# Designing a minibinder against a DUF4304 protein

The target is a DUF4304 domain-containing protein from Flavobacteriaceae.

Target sequence: MNDQVIFNLEVNKLLKNKFKAENWSGVSPVFYKNDTSNLVKCIEIRKSVKQDNFYCYLSLYSNFKNSNAPKKLMDSNKQIFLVTLTPNKVTDTSYYWPLKENKAFNENQIHLLWEAITNHGEAFFNRFNNFPEPFLHIRPTDFKHGNVKLFNTYEVYNQFNYMNFLKEIYISLNEIDMATSFSKLAIETYRKKIEKNKLMTEKKYKKIIKAYLNFLDMP

Starting binder: MEEEEEDEEFKRVVRVLEYLADDGSMTDEQVLNIIFMIQDNPKLLKRFYDAISTPKDPEEIRAFIEPFI

The predicted pose of the binder on its target:
Amino acid sequence: MNDQVIFNLEVNKLLKNKFKAENWSGVSPVFYKNDTSNLVKCIEIRKSVKQDNFYCYLSLYSNFKNSNAPKKLMDSNKQIFLVTLTPNKVTDTSYYWPLKENKAFNENQIHLLWEAITNHGEAFFNRFNNFPEPFLHIRPTDFKHGNVKLFNTYEVYNQFNYMNFLKEIYISLNEIDMATSFSKLAIETYRKKIEKNKLMTEKKYKKIIKAYLNFLDMP
Amino acid sequence: MEEEEEDEEFKRVVRVLEYLADDGSMTDEQVLNIIFMIQDNPKLLKRFYDAISTPKDPEEIRAFIEPFI
Repeated sequence: MNDQVIFNLEVNKLLKNKFKAENWSGVSPVFYKNDTSNLVKCIEIRKSVKQDNFYCYLSLYSNFKNSNAPKKLMDSNKQIFLVTLTPNKVTDTSYYWPLKENKAFNENQIHLLWEAITNHGEAFFNRFNNFPEPFLHIRPTDFKHGNVKLFNTYEVYNQFNYMNFLKEIYISLNEIDMATSFSKLAIETYRKKIEKNKLMTEKKYKKIIKAYLNFLDMP
Repeated sequence: MEEEEEDEEFKRVVRVLEYLADDGSMTDEQVLNIIFMIQDNPKLLKRFYDAISTPKDPEEIRAFIEPFI
């Protein structure tokens, strides 16, 4: 049996009912919570391919109903950020939880993971309870000076998804001028990156670029 | 010198990503998104370059990339 499948079965055996009791949906490797906000919280727990370890990612996806975004729940174009859960904290760097050829050790690692989820993961996700308030300090000009972080702490790797997310927030608040400012900035910045990179003249990317520019545009 | 090293690292990462798209492991959209992420982020570029510089099969590289797509 595939090591990934064996690990997923063990995580589900130990944690699926605990996730369900906390109103999470899904099964390993992906647990998610689609509550009353325009957000989907996601916890991914995955066995590393050739290493005896696993990792846990916490991520947030947008889910605005009035959006040019793809309809698929947790589409990659809707991912706002991804961070890593360790035994002691949430971080934007890599961390791998050890596994061994020892069932008791591995079960204990999965229990320690659950403790980290309830102690640090829950605390992290609770910072979005007053959504959209945590994002309302970000101005379009902030993106002109470099990558805008989450909580001034965590790297956000896809800055275009981030700008589009802010556009969608302000649409939802009926703040059309602000939404237009984020839309125009995202499109302008995306076009500039296309101009800087000779690869973007390749035929295979033209349709993708056009579709993504439409995604960034005002509806 | 530092600029030439990063340009070489960028080219190698892009080459591996395009290989993964050619074999069906990734879509062209996923490749493009990663290119834009690493283009102006030297820290992230270095992480990607280090991940592909170790002798690994395509599945190991794909697993490293998956959180970013």

Every structure and binding outcome here is a computer prediction, not an experimental measurement.

## 1. D28E/F68N

What happens when binder helix 2 gets a longer acid and helix 4 trades an aromatic ring for an amide?

Result: Predicted binding is weaker, so the starting design remains the running best. Asp28 originally rests against the target's Lys204 and Tyr205, and Phe68 against its Tyr157. The mutant has no reliably modelled position on the target, and either substitution could be responsible.

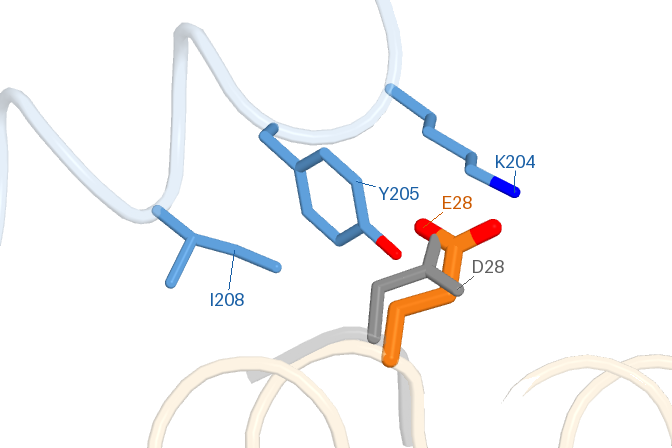
D28E near the target's Lys204, Tyr205 and Ile208, with the old side chain gray, the new one orange and target residues blue. In every panel, a dashed line is a polar contact in that particular model; the text counts only contacts that most of the models share.

## 2. L32V/T54R

How does a smaller hydrophobic residue in helix 2 fare alongside an arginine in helix 3?

Result: Predicted affinity is higher, and this mutant becomes the running best. Val32 keeps leucine's target partners, Met200, Tyr205 and Ile208, while position 54 has no consistent contact before or after. The binder's Val31 now reaches target Tyr205, and its Phe36 reaches Ile194. The smaller valine may let helix 2 settle closer, though its effect is not isolated.

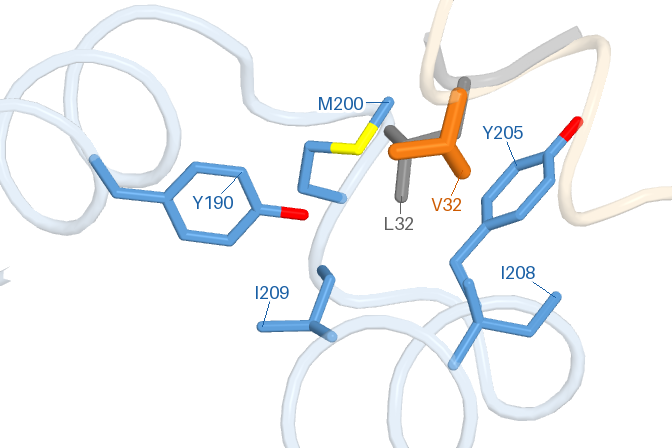
L32V with the target's Tyr190, Met200, Tyr205, Ile208 and Ile209.

## 3. F36Q/D40S

What if a ring and an acid in helix 2 both become neutral, polar residues?

Result: Predicted binding is much weaker, and neither substitution is kept. Phe36 lies against the target's Tyr190, Lys193, Ile194 and Met200, and Asp40 forms a salt bridge with that same lysine. The mutant cannot be placed with confidence, plausibly because it gives up both hydrophobic burial and a charge pair.

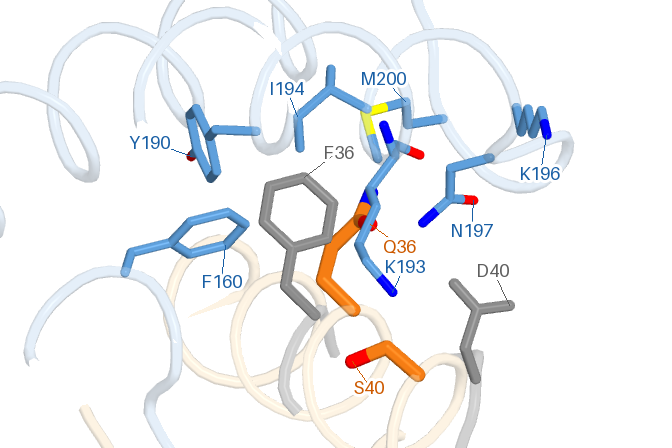
F36Q/D40S near the target's Tyr190, Lys193, Ile194 and Met200.

## 4. P55T/I69A

What comes of replacing a loop proline and shortening the binder's last side chain?

Result: These substitutions are predicted to strengthen binding greatly, giving a new running best. Position 55 makes no lasting contact in either form. Ile69 only grazes target Ser76, whereas Ala69 hydrogen-bonds to it through the backbone. Binder Asp40 and Asn41 gain hydrogen bonds to target Asn147 and Glu155, although binder Glu18 loses its salt bridge to Lys204. A subtle reseating may help, but the contacts hardly explain so large a gain.

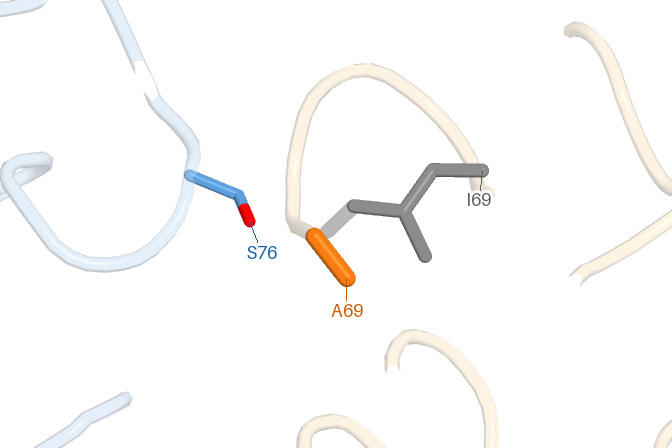
I69A beside the target's Ser76.

## 5. N41S/R47A

What follows from shortening a loop asparagine and an arginine in helix 3?

Result: Predicted affinity is far lower, so the running best stands. Arg47 hydrogen-bonds to the target's Thr84, Ser94, Tyr157 and Asp92 backbone, and alanine holds none of these. Ser41 preserves the bond to target Glu155 but loses asparagine's packing against Tyr157. The lost arginine network looks the likelier cause.

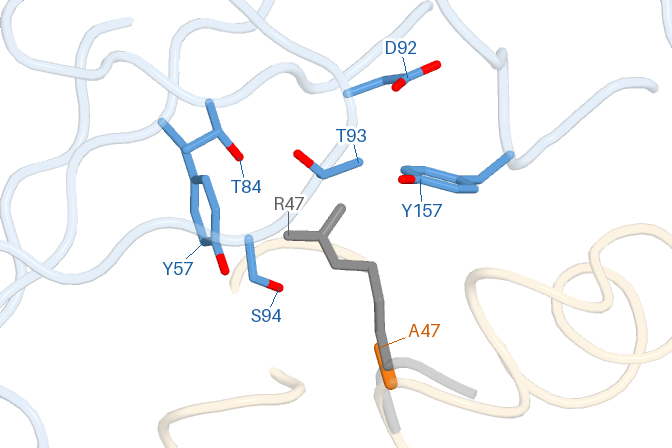
R47A with the target's Thr84, Asp92, Thr93, Ser94 and Tyr157.

## 6. N33M/E60F

How does the binder respond to hydrophobic side chains in helices 2 and 4?

Result: The predicted effect is positive, and both substitutions enter the running best. Met33 lies against the target's Ser76 and Asn77, which asparagine only brushes. Phe60 retains contact with target Val49, exchanging glutamate's packing and backbone hydrogen bond at Lys50 for contact with Gln51. Either residue may help by covering more surface.

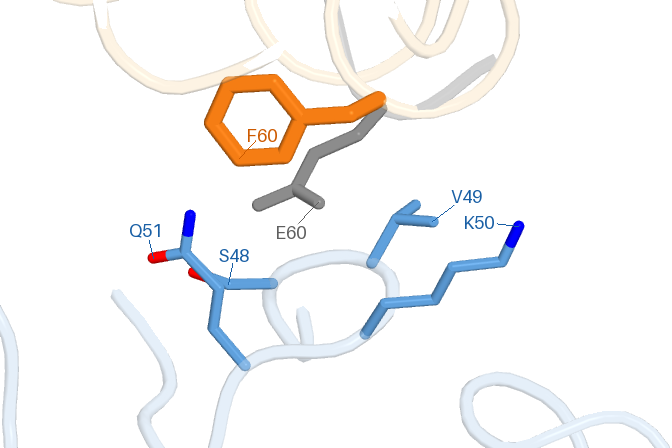
E60F beside the target's Ser48, Val49, Lys50 and Gln51.

## 7. F60D/F68Y

What do an aspartate and an added ring hydroxyl do in helix 4?

Result: This pair is predicted to weaken binding sharply and is set aside. Asp60 leaves target Gln51 but touches Ser48 and Val49, bonding to the latter's backbone. Phe68 by now contacts the target's Tyr57, Leu82 and Tyr157, and Tyr68 loses Tyr57. The hydroxyl may fit poorly in this largely nonpolar site.

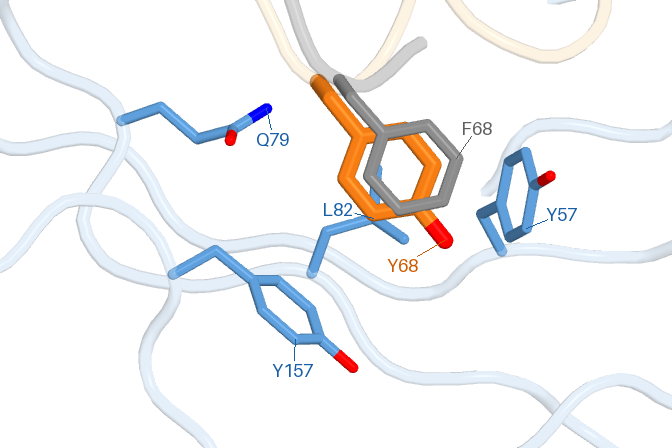
F68Y with the target's Tyr57, Gln79, Leu82 and Tyr157.

## 8. V14A/F68V

What if hydrophobic residues in helices 1 and 4 both shrink?

Result: Predicted binding is far weaker, leaving the running best unchanged. Ala14 scarcely reaches target Leu199, which valine packs against. Val68 gives up all three of phenylalanine's partners and makes a backbone hydrogen bond to target Arg46. The binder shifts, losing polar links to the target's Asn147, Glu155 and Lys50. Hydrophobic character without enough bulk may fail to hold it in place.

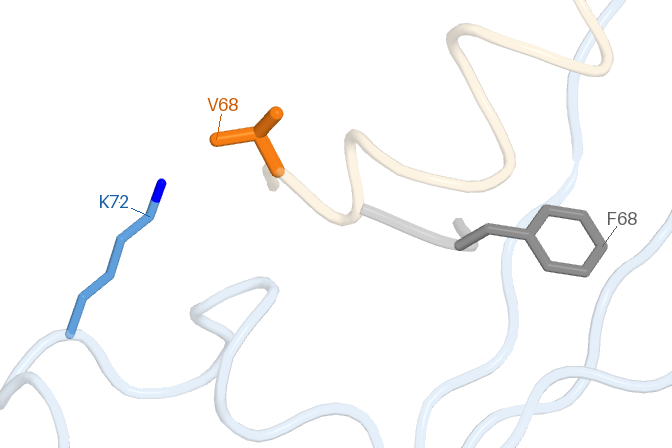
F68V near the target's Lys72, with the old binder laid onto the new pose.

## 9. F36H/E59M

How do histidine in helix 2 and methionine in helix 4 compare with the residues they replace?

Result: Predicted affinity drops steeply, and the mutant is discarded. Phe36 nestles among the target's Phe160, Tyr190, Lys193, Ile194 and Met200, while Glu59 touches Val49. No dependable arrangement emerges for the mutant. As with Gln36, a polar side chain probably suits this pocket poorly, although both come with a second substitution.

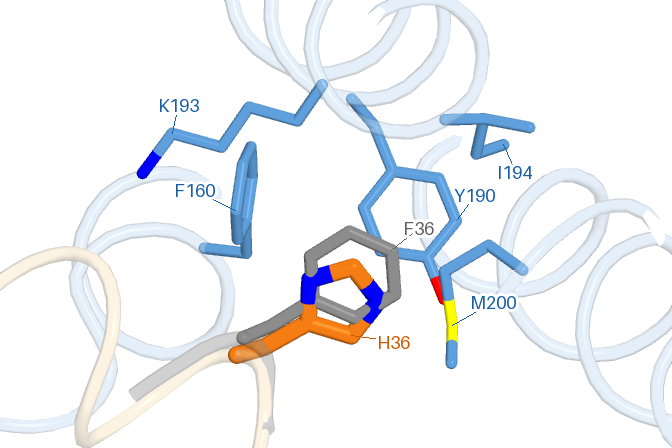
F36H laid onto the earlier design's pose, with the target's Phe160, Tyr190, Lys193, Ile194 and Met200.

## 10. F60D/A63Q

What happens when Asp60 is paired with a glutamine one helical turn away?

Result: Predicted binding is stronger, making this the running best. Replacing phenylalanine's contacts with target Val49 and Gln51, Asp60 lies along Ser48, Val49 and Lys50 and accepts backbone hydrogen bonds from the last two. Ala63 has a backbone bond to target Tyr55; Gln63 instead bonds to Gln4 and the Lys47 backbone, and to Arg46 through its own backbone. Since F60D also appears in mutant 7, that loss plausibly comes from Tyr68, unless Gln63 compensates here.

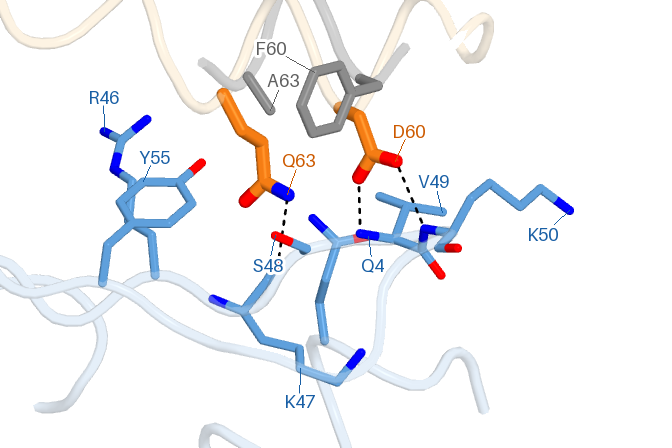
F60D/A63Q with the target's Gln4, Arg46, Lys47, Ser48, Val49, Lys50 and Tyr55.

## 11. R47V/R54V

What is the effect of turning two arginines in helix 3 into valines?

Result: The predicted effect is strongly negative, so both arginines stay. Val47 just brushes target Ser94, with arginine's hydrogen bonds gone. Val54 touches target Gln51 but loses Arg54's hydrogen bond to it and its packing on Tyr96. Short nonpolar side chains apparently lack the reach and donors this surface favors.

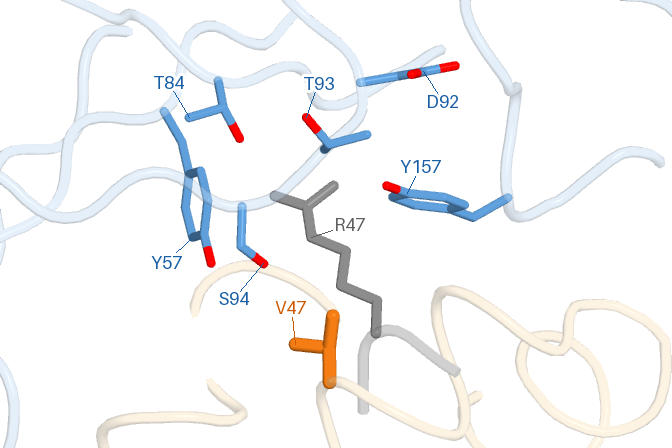
R47V with the target's Thr84, Asp92, Thr93, Ser94 and Tyr157.

## 12. D22K/P67A

How does a charge reversal in helix 1 combine with an alanine in helix 4?

Result: Predicted affinity is lower, and the running best holds. Position 22 has no regular target partner either way. Ala67 keeps proline's contact with target Tyr57 and its backbone bond to Gln79, but loses Glu44 and Arg46. Proline's ring may fill this space better.

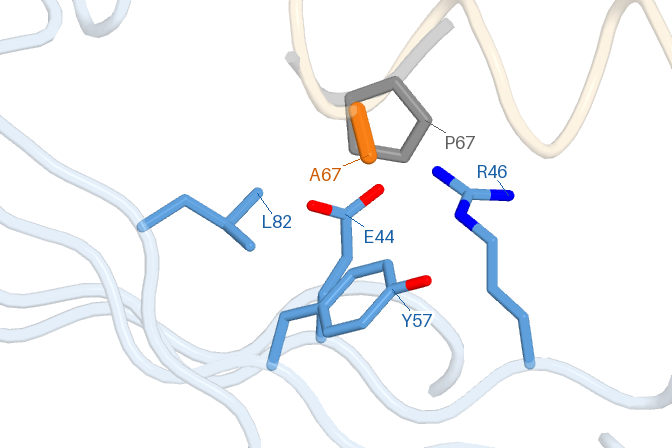
P67A with the target's Glu44, Arg46, Tyr57 and Leu82.

## 13. N41S/P67A

And if Ala67 is instead paired with serine in the loop after helix 2?

Result: The combination is predicted to weaken binding and is not adopted. Ala67 again loses target Glu44 and Arg46, while Ser41 keeps its bond to Glu155 but leaves Tyr157. The repeated pattern suggests that proline matters, without isolating it.

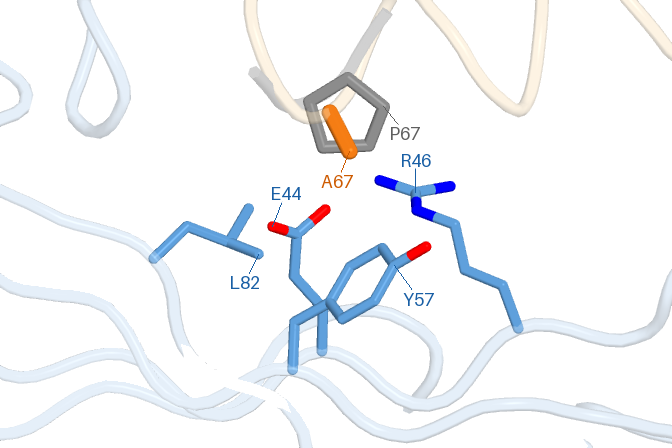
P67A alongside the target's Glu44, Arg46, Tyr57 and Leu82.

## 14. R15K/D50N

What about exchanging one base for another in helix 1 and neutralizing an acid in helix 3?

Result: Predicted binding is about the same, and the running best is retained. Neither position steadily engages the target before or after, which may explain the tolerance.

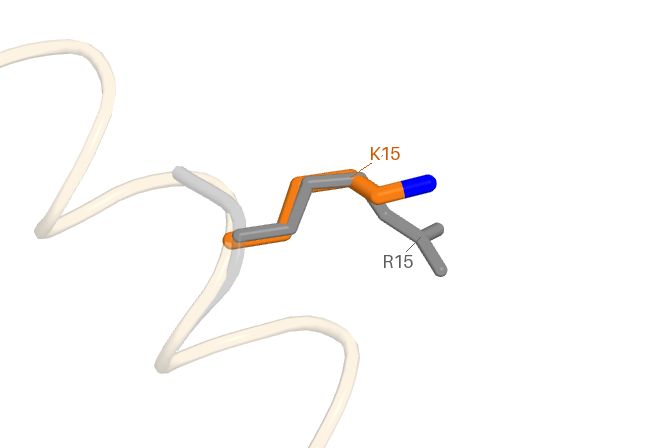
R15K, with no target residue close enough to be drawn.

## 15. L17I/A51M

How do an isoleucine in helix 1 and a methionine in helix 3 fare?

Result: Predicted affinity is essentially unchanged, so neither is carried forward. Position 17 makes no sustained contact in either form. Met51 packs against target Tyr96, which alanine only skims, yet the added contact brings the pair no clear benefit.

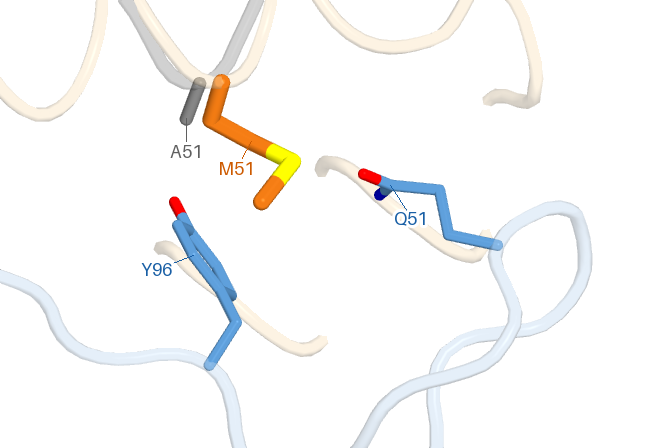
A51M near the target's Gln51 and Tyr96.

## 16. D28N/R47F

What happens with an amide in helix 2 and an aromatic ring in helix 3?

Result: Predicted binding is weaker, and the mutant is passed over. Asn28 retains aspartate's contacts with target Tyr205 and Ile208. Phe47 covers the target's Asp92, Thr93 and Ser94 but makes none of arginine's hydrogen bonds. The decline is milder than in the Ala47 and Val47 mutants, so bulk may partly compensate, though the accompanying substitutions differ.

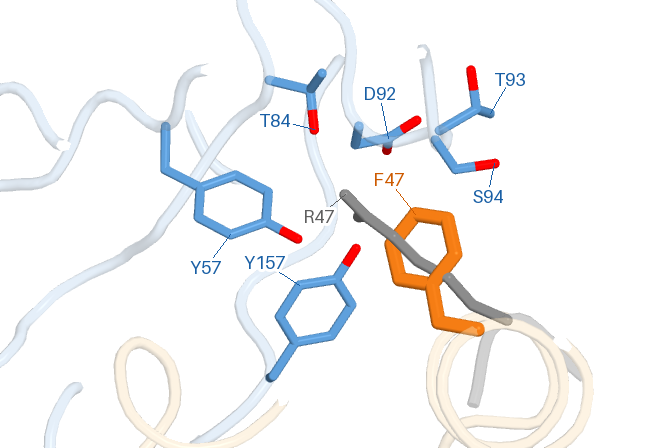
R47F with the target's Thr84, Asp92, Thr93, Ser94 and Tyr157.

## What the target wants

The best design overall is mutant 10, carrying L32V/N33M/T54R/P55T/E60D/A63Q/I69A relative to the start. Its interface is confidently modelled, and its predicted binding is far stronger than the starting design's.

Final binder: MEEEEEDEEFKRVVRVLEYLADDGSMTDEQVVMIIFMIQDNPKLLKRFYDAISRTKDPEDIRQFIEPFA

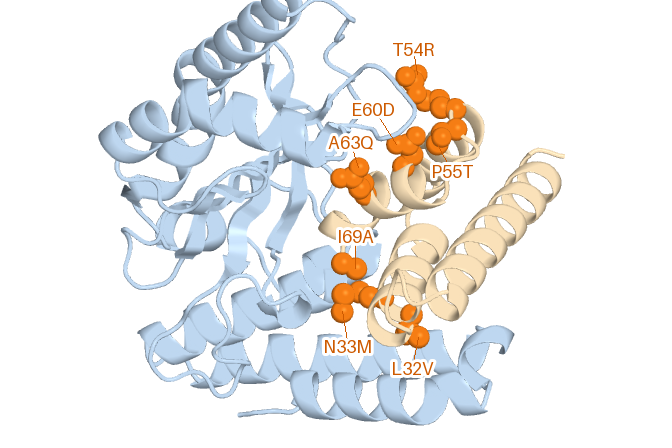
The final complex, with the target pale blue, the binder pale orange and side chains that differ from the start as orange spheres.

Because substitutions come in pairs, preferences at single positions are inferences. The predictions favor two phenylalanine anchors on the binder: Phe36 against the target's Tyr190, Lys193, Ile194 and Met200, and Phe68 against its Tyr57, Leu82 and Tyr157. Binder Val14, Val32 and Pro67 supply compact packing nearby.

Polar surfaces favor well-placed hydrogen bonds. Binder Arg47 reaches target Thr84, Tyr157 and the Asp92–Ser94 loop, binder Asp40 pairs with target Lys193, and binder Asp60 and Gln63 engage the target backbone around Lys47–Lys50. A small residue appears to suit binder position 69.

The predictions argue against polar or smaller replacements for either phenylalanine, even tyrosine at 68, against trimming Pro67, and above all against a short nonpolar side chain in place of Arg47.